# Tuning an antibody against co-chaperone p23-2

A tryptophan on a loop of the target, isoform 2 of co-chaperone protein p23-2 from rosids, nestles among the heavy-chain loops of a designed antibody Fv. Here a script mutates that antibody, always starting from the running best. Every complex is a computed model, and every binding outcome is a prediction drawn from it.

Target: MSRNPEVLWAQRSDKVYLTVALPDAKDISVKCEPQGLFSFSALGAQGERFEFSLELYGKIMTEYRKNVGLRNIIFSIQKEERSWWTRLLKSEEKPAPYIKVDWNKWCDEDEEVNCKS

Starting design: VH: EVQLVQSGAEVKKPGSSVKVSCKASGGTFKDLIISWVRQAPGQGLEWMGAILPILGKTNYAQKFQGRVTITADESTSTAYMELSSLRSEDTAVYYCARGGTYNLARHYWGQGTLVTVSS VL: NFMLTQPHSVSESPGKTVTISCTRSSGSIRLRPVQWYQQRPGSAPTTVIYENKRRPSGVPDRFSGSIDSSSNSASLTISGLKTEDEADYYCQSNGGSILTTVFGGGTKLTVL

Structure prediction before any mutation:
Amino acid sequence: MSRNPEVLWAQRSDKVYLTVALPDAKDISVKCEPQGLFSFSALGAQGERFEFSLELYGKIMTEYRKNVGLRNIIFSIQKEERSWWTRLLKSEEKPAPYIKVDWNKWCDEDEEVNCKS
Amino acid sequence: EVQLVQSGAEVKKPGSSVKVSCKASGGTFKDLIISWVRQAPGQGLEWMGAILPILGKTNYAQKFQGRVTITADESTSTAYMELSSLRSEDTAVYYCARGGTYNLARHYWGQGTLVTVSS
Amino acid sequence: NFMLTQPHSVSESPGKTVTISCTRSSGSIRLRPVQWYQQRPGSAPTTVIYENKRRPSGVPDRFSGSIDSSSNSASLTISGLKTEDEADYYCQSNGGSILTTVFGGGTKLTVL
């Protein structure tokens, strides 16, 4: 019944960016828990339900930033420990097809001070 | 499952260049980080450089800056390492190794290519 | 920008336990995951530990890895030593760039 939106991810030493490709999202609900749970639900432009739930690689702070644009929603999630994650998810299994790397936000450690949010 | 198959052993004269190939099979080539590591006889592992083909990004160890060129050909899923101005000290086994931006900590190694530099 | 320092050699008897250290010279050992490679003479290296403590399929559980923030080091521990464990062992991490690989100097393990 519900669908998964496309989710693009990138990281910094201290945060994770999730970009949810869902235009005109309504009734956005987020659960963000310190062990790394990040759950999302919203209604699309035509009332269809979109949702996903991720168990992230590491621990996170429960406060996050949300930026709602016309075509997407960008979440900035603080990591509990400053480190570079080897993958987005705690699981080593191949992630679901809706999860992809955000090459536009991709950043390398030696370039981090110059990378844009 | 990703396999890395390297080109065969080479014997070179001082002052020449060598170009070693590394063909990756399995997975999506442009998302791989292909690293080049050499090991002289009786010595440890020495990182030379790496490429991330999707961004066209390369990084080289300072020791090899100016002598090493790492390239990739997406159409053949092959990475190349070229080392110029060869010296006898460049005699080593040259390995390619891969990690991905998705699973960065796991490295898979090619079989190695022996390059011998002798007059 | 940093070095990984390993002992040059370690030795121990079959059935005993050995620990090989890998100390990072600057920046936190926790900033990037540590890998451990085993290399037998004439062979390419193979991974025995990745992401600090994970074992690839086929690596026996007598191989374990750990991180100690207070000494800024990683350790490879091999229990129940067998003669086939005799090899060179390298720790590895990344820094400055994900494209940049840093190896420890290697440790020769002798099983007497």
């Amino acid at each position: 019944m519900s669908r998964n939106p496309e989710v693009l991810w990138a990281q910094r030493s201290d945060k994770v960016y999730l970009t949810v490709a869902l235009p005109d999202a309504k009734d956005i609900s987020v659960k963000c828990e310190p062990q790394g749970l990040f759950s999302f639900s919203a209604l699309g432009a035509q009332g269809e339900r979109f949702e996903f739930s991720l168990e992230l690689y590491g621990k996170i702070m429960t406060e996050y930033r949300k930026n709602v644009g016309l075509r997407n929603i960008i979440f900035s999630i603080q990591k509990e420990e400053r480190s570079w994650w080897t993958r987005l998810l705690k699981s080593e299994e191949k992630p679901a097809p809706y999860i992809k790397v955000d090459w536009n936000k991709w950043c390398d450690e030696d370039e981090e001070v110059n990378c844009k949010s | 499952e990703v396999q890395l198959v390297q080109s065969g052993a080479e014997v070179k004269k001082p002052g020449s260049s060598v170009k070693v190939s590394c063909k990756a099979s399995g997975g999506t080539f442009k998302d791989l980080i292909i690293s080049w590591v050499r090991q002289a006889p009786g010595q440890g592992l020495e990182w030379m450089g790496a490429i991330l083909p999707i961004l066209g990004k390369t990084n080289y160890a300072q020791k090899f800056q100016g002598r090493v060129t790492i390239t990739a050909d997406e159409s053949t899923s092959t990475a190349y390492m070229e080392l110029s101005s060869l010296r006898s000290e460049d005699t080593a086994v040259y390995y390619c190794a891969r990690g991905g931006t998705y699973n960065l900590a796991r490295h898979y190694w090619g079989q190695g290519t022996l390059v011998t530099v002798s007059s | 920008n940093f070095m990984l320092t390993q002992p040059h050699s370690v030795s121990e008897s079959p059935g005993k336990t050995v620990t090989i250290s890998c100390t990072r010279s600057s920046g936190s050992i926790r900033l990037r995951p540590v890998q451990w490679y085993q290399q037998r003479p004439g062979s390419a290296p193979t991974t025995v530990i990745y992401e600090n403590k994970r074992r690839p399929s086929g690596v026996p559980d007598r191989f374990s890895g750990s991180i100690d923030s207070s000494s800024n080091s990683a350790s490879l521990t091999i229990s129940g030593l067998k003669t086939e464990d005799e090899a060179d062992y390298y720790c590895q991490s990344n820094g400055g760039s994900i494209l940049t690989t840093v190896f420890g100097g290697g440790t020769k393990l002798t099983v007497l």

H: and L: mark the antibody's heavy and light chains, and target residues have no prefix. Numbering is sequential along each chain.

## Trial 1: H:Tyr102 to Leu, L:Gly96 to Ser

H:Tyr102 in CDR-H3 rests against Lys94 and Pro95, while L:Gly96 in CDR-L3 shares a backbone hydrogen bond with Asp110. The mutations bring a large predicted loss, with no reliable binding pose. Either the flat ring or glycine's backbone freedom may be missed.

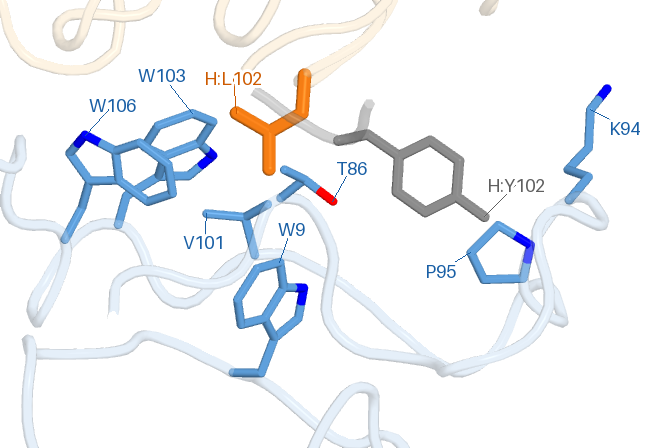
H:Tyr102 (gray) to Leu (orange), with target residues including Lys94 and Pro95 in blue. Dashes in these pictures mark polar contacts in a single prediction; some don't hold up in repeat predictions, and the text doesn't count them.

## Trial 2: H:Asp31 to Phe, H:Arg106 to Ile

H:Asp31 in CDR-H1 grazes Trp103, and H:Arg106 in CDR-H3 brushes Glu92. Making both hydrophobic is predicted to destabilize the complex severely. The antibody cannot be placed with confidence, which such faint original contacts do not explain.

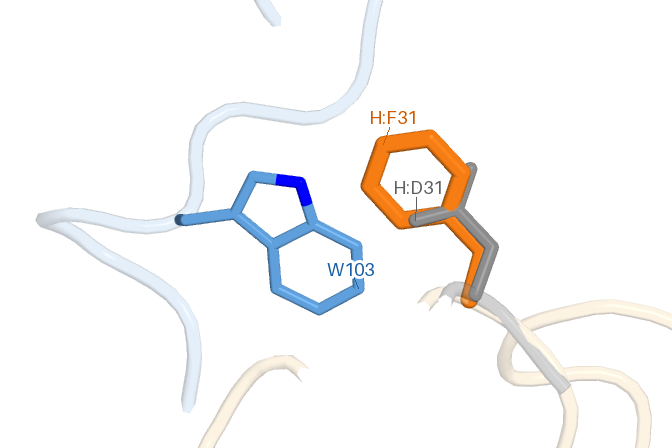
H:Asp31 to Phe beside Trp103, overlaid on the earlier pose.

## Trial 3: H:Thr101 to Glu, H:Tyr102 to Thr

In CDR-H3, H:Thr101 touches Trp103, and H:Tyr102 meets Lys94 and Pro95. The predicted loss is large, and no dependable pose emerges. Glutamate may be costly to bury against tryptophan, and threonine may be too small to replace a ring.

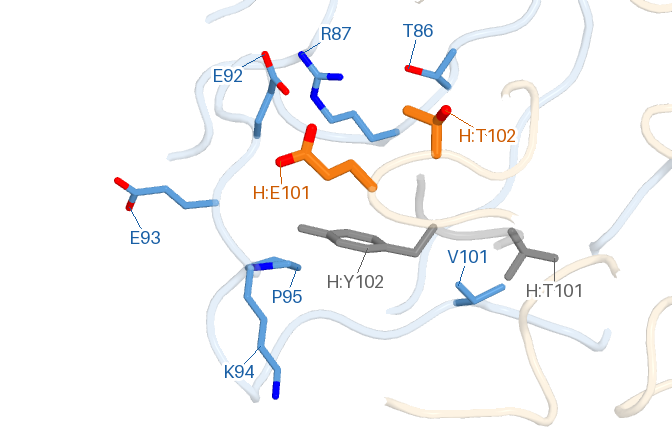
H:Thr101 to Glu and H:Tyr102 to Thr, overlaid on the earlier pose with Lys94 and Pro95.

## Trial 4: H:Leu55 to Lys, H:Arg106 to Asn, L:Leu99 to Asn

H:Leu55 in CDR-H2 lies against Trp103 and Trp106. H:Arg106 skims Glu92, and L:Leu99 in CDR-L3 has no lasting contact. Together the mutations give a predicted loss.

H:Lys55 keeps only Trp106, H:Asn106 leaves the target, and L:Asn99 just reaches Asp108. The antibody shifts, moving H:Tyr102 onto Trp9 and Trp106 and breaking the backbone hydrogen bond between H:Leu104 and Thr86. Thinner hydrophobic cover on Trp103 may contribute.

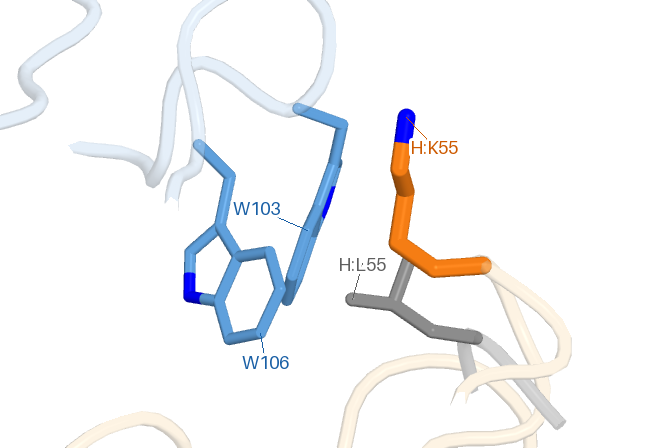
H:Leu55 to Lys with Trp103 and Trp106.

## Trial 5: H:Ile54 to Lys, L:Arg32 to Ser, L:Ile98 to Phe

H:Ile54 touches Trp103. L:Arg32 in CDR-L1 leans on Trp84 and forms a salt bridge with Glu109, while L:Ile98 contacts Trp106 and hydrogen-bonds through its backbone to Asp108. A large predicted loss follows, leaving the pose unresolved. The charge beside Trp103, the missing salt bridge or the bulkier ring could each be responsible.

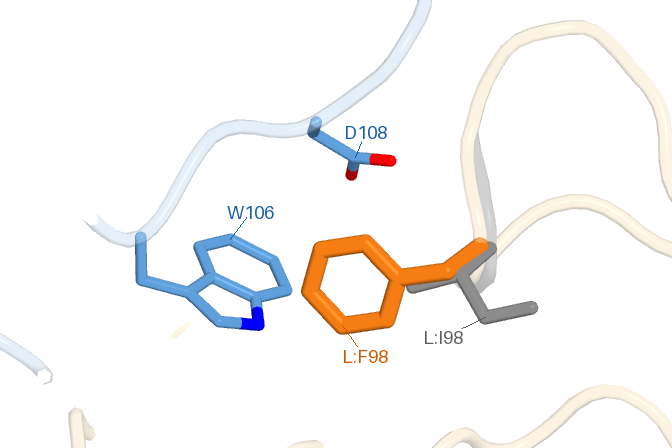
L:Ile98 to Phe with Trp106 and Asp108, overlaid on the earlier pose.

## Trial 6: H:Asp31 to Ile, H:Leu52 to Val, L:Ser97 to Ala

H:Asp31 grazes Trp103, H:Leu52 in CDR-H2 presses against Trp103 and Trp106, and L:Ser97 hydrogen-bonds to Asp108. This set is predicted to destabilize the complex greatly, and its pose is uncertain. Valine's shorter reach and alanine's lack of a hydroxyl are plausible causes.

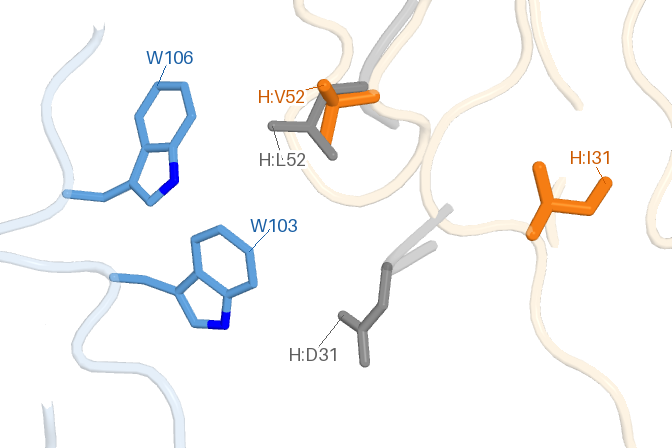
H:Leu52 to Val and H:Asp31 to Ile with Trp103 and Trp106, overlaid on the earlier pose.

## Trial 7: L:Arg30 to Phe, L:Arg54 to Lys

L:Arg30 in CDR-L1 lies along Glu81. L:Arg54 in CDR-L2 pairs with Glu92, close to the like-charged Arg87. The result is a large predicted loss without a trustworthy pose. Phenylalanine may suit an acidic neighbor poorly, and lysine may not reproduce arginine's salt-bridge geometry.

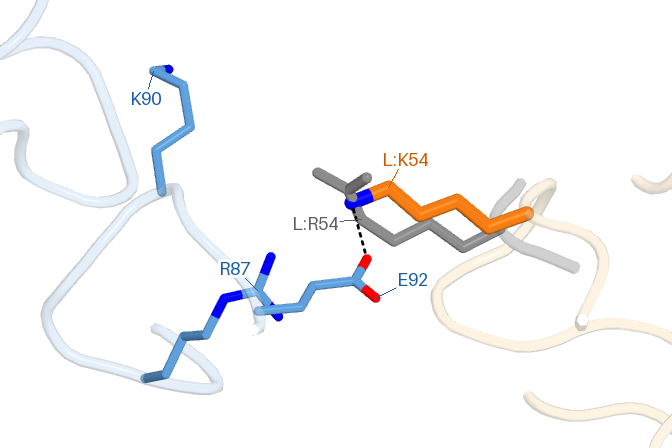
L:Arg54 to Lys with Arg87, Lys90 and Glu92.

## Trial 8: L:Leu31 to Lys, L:Tyr50 to His, L:Ile98 to Tyr

L:Leu31 holds Trp84 through packing and a backbone hydrogen bond. Framework residue L:Tyr50 hydrogen-bonds to Glu92, and L:Ile98 meets Trp106 and Asp108. The mutations are predicted to destabilize the complex sharply, leaving no clear pose. Among several possible causes, histidine may fall short of Glu92.

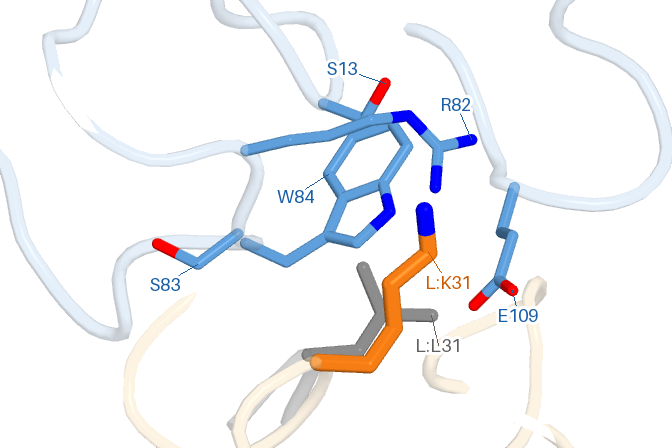
L:Leu31 to Lys with Ser83 and Trp84, overlaid on the earlier pose.

## Trial 9: H:Gly100 to Asn, L:Ile98 to Lys

H:Gly100 in CDR-H3 has no persistent target contact, whereas L:Ile98 engages Trp106 and Asp108. Predicted binding is essentially unchanged, so the starting design remains the running best.

H:Asn100 stays off the target. L:Lys98 still touches Trp106, probably through its hydrocarbon stem, but loses the Asp108 bond. A new salt bridge from H:Asp31 to Lys94 and backbone hydrogen bonds from CDR-L1 to Ser83 may compensate.

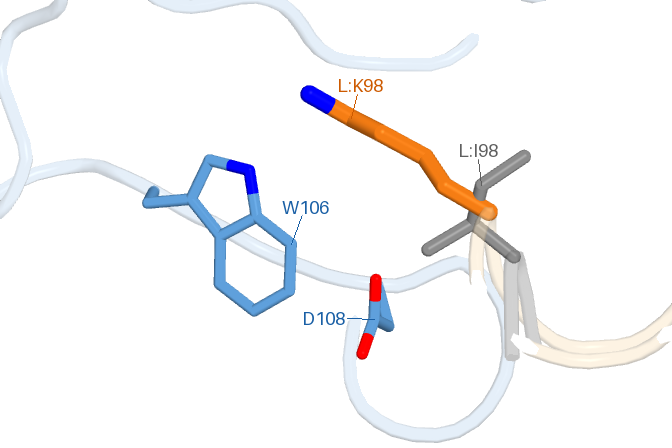
L:Ile98 to Lys with Trp106 and Asp108.

## Trial 10: H:Gly99 to Ala, H:Thr101 to Trp

H:Gly99 in CDR-H3 makes no regular contact, and H:Thr101 sits against Trp103. The pair yields a predicted gain and becomes the running best.

H:Trp101 reaches both Trp103 and Trp106, while H:Ala99 stays off the target. H:Tyr102 leaves Lys94, and H:Leu104 loses its backbone bond to Thr86. Broader hydrophobic packing may outweigh these losses, though alanine could also help by stiffening the loop.

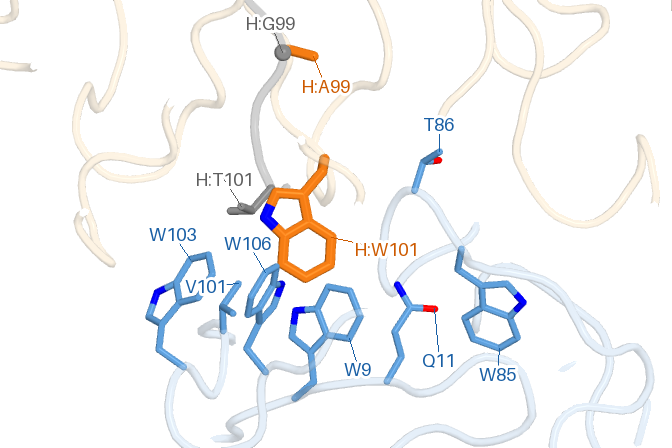
H:Thr101 to Trp and H:Gly99 to Ala with Val101, Trp103 and Trp106.

## Trial 11: H:Trp101 to Ile, H:Tyr102 to Trp

H:Trp101 spans Trp103 and Trp106. H:Tyr102 now touches Trp9 and Val101 and shares a backbone bond with Thr86. The mutations are predicted to stabilize the complex, and both carry forward.

H:Ile101 fits against Val101 and Trp103, while H:Trp102 spreads across Trp9, Pro95, Ile99, Lys100 and Val101. H:Leu104 regains Thr86, although the H:Lys57 salt bridge to Glu111 goes. A compact hydrophobe followed by a broad ring may fit this largely nonpolar patch better.

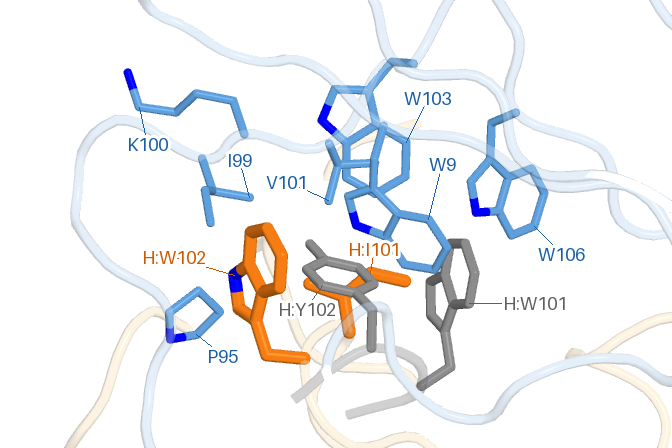
H:Trp101 to Ile and H:Tyr102 to Trp with Trp9, Pro95, Val101 and Trp103.

## Trial 12: H:Leu104 to Asn, L:Glu51 to Gln

H:Leu104 rests on Thr86 and bonds to its backbone. L:Glu51 in CDR-L2 hydrogen-bonds to Tyr57 and Thr86 and forms a salt bridge with Arg87. Replacing both causes a large predicted loss.

The antibody shifts, with H:Asn104 off the target, L:Gln51 merely brushing Glu92, and H:Ala105 parted from Thr86. The network around Thr86 and Arg87 probably helps fix the pose.

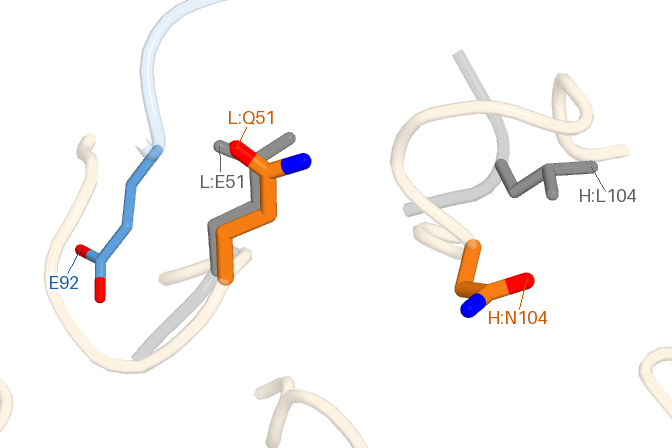
L:Glu51 to Gln and H:Leu104 to Asn with Glu92, the old binder overlaid on the new pose.

## Trial 13: H:Asn103 to Asp, L:Glu51 to Gln

H:Asn103 in CDR-H3 lightly touches Thr86, Arg87 and Glu92, while L:Glu51 engages Tyr57, Thr86 and Arg87. This pair is predicted to destabilize the complex strongly.

In the shifted pose, H:Asp103 has no stable contact, L:Gln51 only grazes Glu92, and H:Leu104 and H:Ala105 release Thr86. The resemblance to trial 12 implicates the lost Arg87 salt bridge, although glutamine is not tested alone.

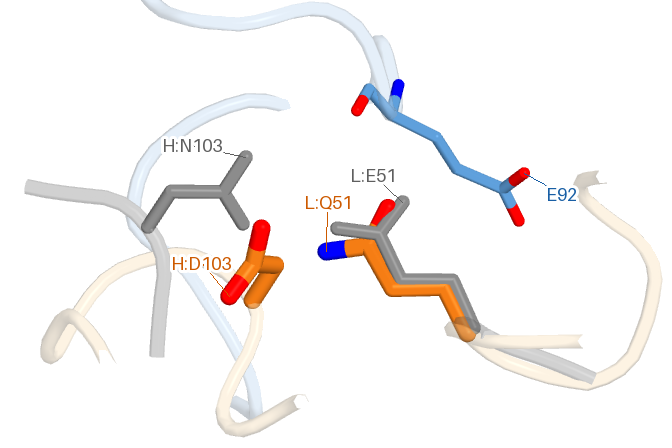
L:Glu51 to Gln and H:Asn103 to Asp with Glu92, the old binder overlaid on the new pose.

## Trial 14: H:Trp102 to Val, L:Glu51 to Gln

H:Trp102 covers the patch around Pro95 and Val101, and L:Glu51 pairs with Arg87. The predicted loss is large, with no convincing pose. Shrinking the ring while removing the charge probably weakens both footholds.

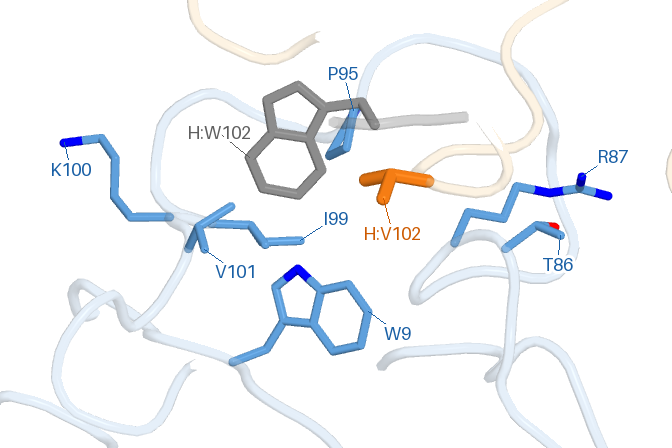
H:Trp102 to Val with Trp9, Pro95 and Val101, overlaid on the earlier pose.

## Trial 15: H:Pro53 to Thr, H:Gly100 to Ala, L:Leu31 to Asp

Neither H:Pro53 in CDR-H2 nor H:Gly100 consistently touches the target. L:Leu31 lies against Arg82 and Trp84, with backbone bonds to Ser83 and Trp84. The outcome is a predicted gain, and all three mutations join the running best.

H:Thr53 and H:Ala100 remain out of contact. L:Asp31 keeps the Trp84 backbone bond but sits near the like-charged Glu109. Salt bridges form from H:Asp31 to Lys94 and from L:Arg32 to Glu109, L:Ile98 recovers its Asp108 bond, and H:Trp102 moves toward Glu93 and Lys94. The mutated residues' own contacts do not explain the gain, which may come from altered loop shapes.

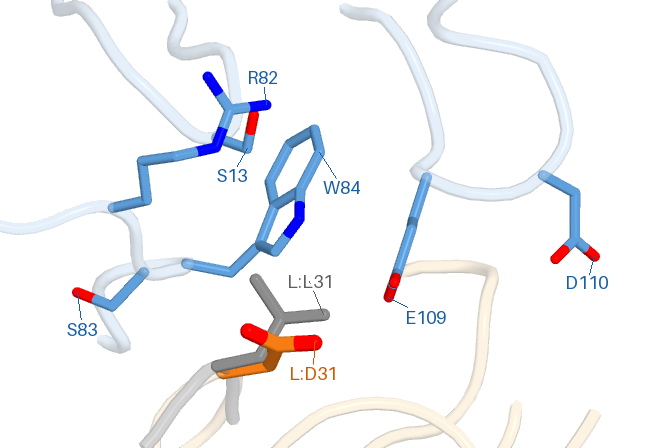
L:Leu31 to Asp with Arg82, Ser83, Trp84 and Glu109.

## Trial 16: H:Trp102 to Leu, H:Asn103 to Arg

H:Trp102 lies along Glu93, Lys94 and Pro95, while H:Asn103 skims Thr86, Arg87 and Glu92. The mutations are predicted to destabilize the complex severely, and the pose becomes uncertain. Leucine may offer too little flat surface, and arginine may repel Arg87.

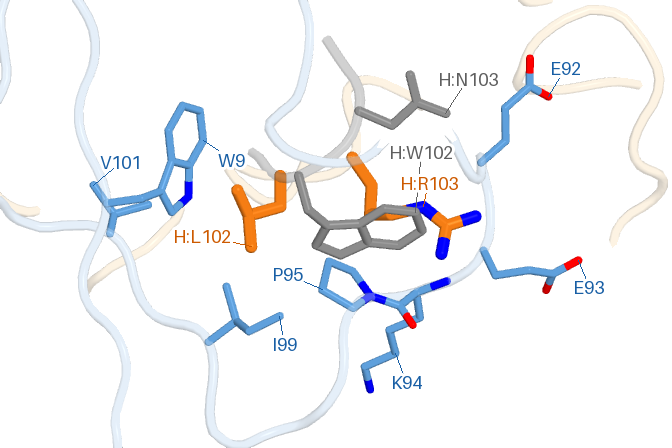
H:Trp102 to Leu and H:Asn103 to Arg with Glu92, Glu93, Lys94 and Pro95.

## Trial 17: H:Trp102 to Arg, L:Pro33 to Tyr

H:Trp102 covers Glu93 through Pro95, and L:Pro33 in CDR-L1 abuts Thr86. A large predicted loss results, without a reliable pose. Arginine may be unwelcome beside Lys94, and tyrosine may crowd Thr86 or reshape its own loop.

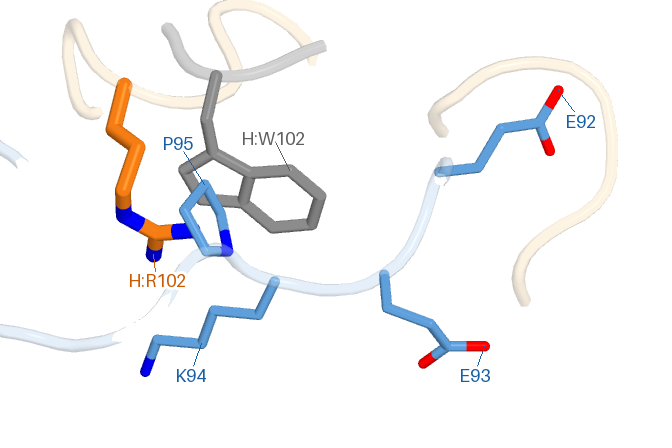
H:Trp102 to Arg with Glu92, Glu93, Lys94 and Pro95.

## The overall design

The overall best comes from trial 15, a large predicted gain over the start with a confidently modeled interface. It carries H:Pro53 to Thr, H:Gly99 to Ala, H:Gly100 to Ala, H:Thr101 to Ile, H:Tyr102 to Trp and L:Leu31 to Asp.

Final design: VH: EVQLVQSGAEVKKPGSSVKVSCKASGGTFKDLIISWVRQAPGQGLEWMGAILTILGKTNYAQKFQGRVTITADESTSTAYMELSSLRSEDTAVYYCARAAIWNLARHYWGQGTLVTVSS VL: NFMLTQPHSVSESPGKTVTISCTRSSGSIRDRPVQWYQQRPGSAPTTVIYENKRRPSGVPDRFSGSIDSSSNSASLTISGLKTEDEADYYCQSNGGSILTTVFGGGTKLTVL

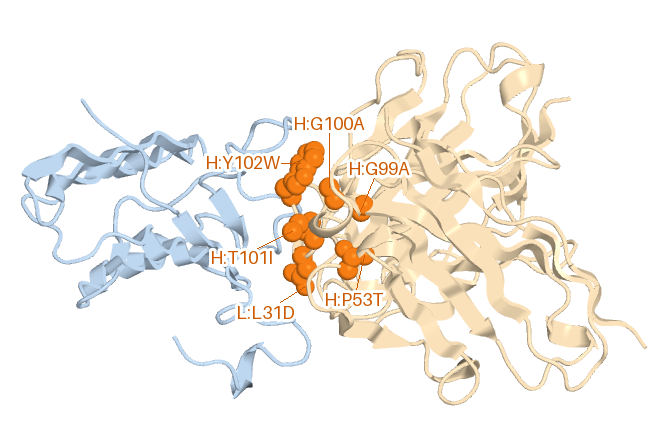
The final complex, with the target pale blue, the binder pale orange and the mutated side chains as orange spheres.

## What this target wants

Because every trial combines mutations, preferences at single positions are inferences. The predictions favor hydrophobic cover for Trp103 from H:Leu52, H:Ile54, H:Leu55 and H:Ile101, with L:Ile98 against Trp106. They also favor a broad aromatic side chain beside Pro95, as H:Trp102 provides.

The polar surface appears to want an acid facing Arg87, supplied by L:Glu51, while H:Leu104, H:Ala105 and L:Pro33 enclose Thr86. The favored design meets the acidic Glu81, Asp108 and Glu109 with basic L:Arg30, H:Lys57 and L:Arg32, and offers hydrogen bonds from L:Tyr50 to Glu92 and from L:Ser97 to Asp108.

The predictions argue against putting charged or smaller side chains into the hydrophobic cover on Trp103, replacing H:Trp102 with a nonaromatic residue, or neutralizing L:Glu51.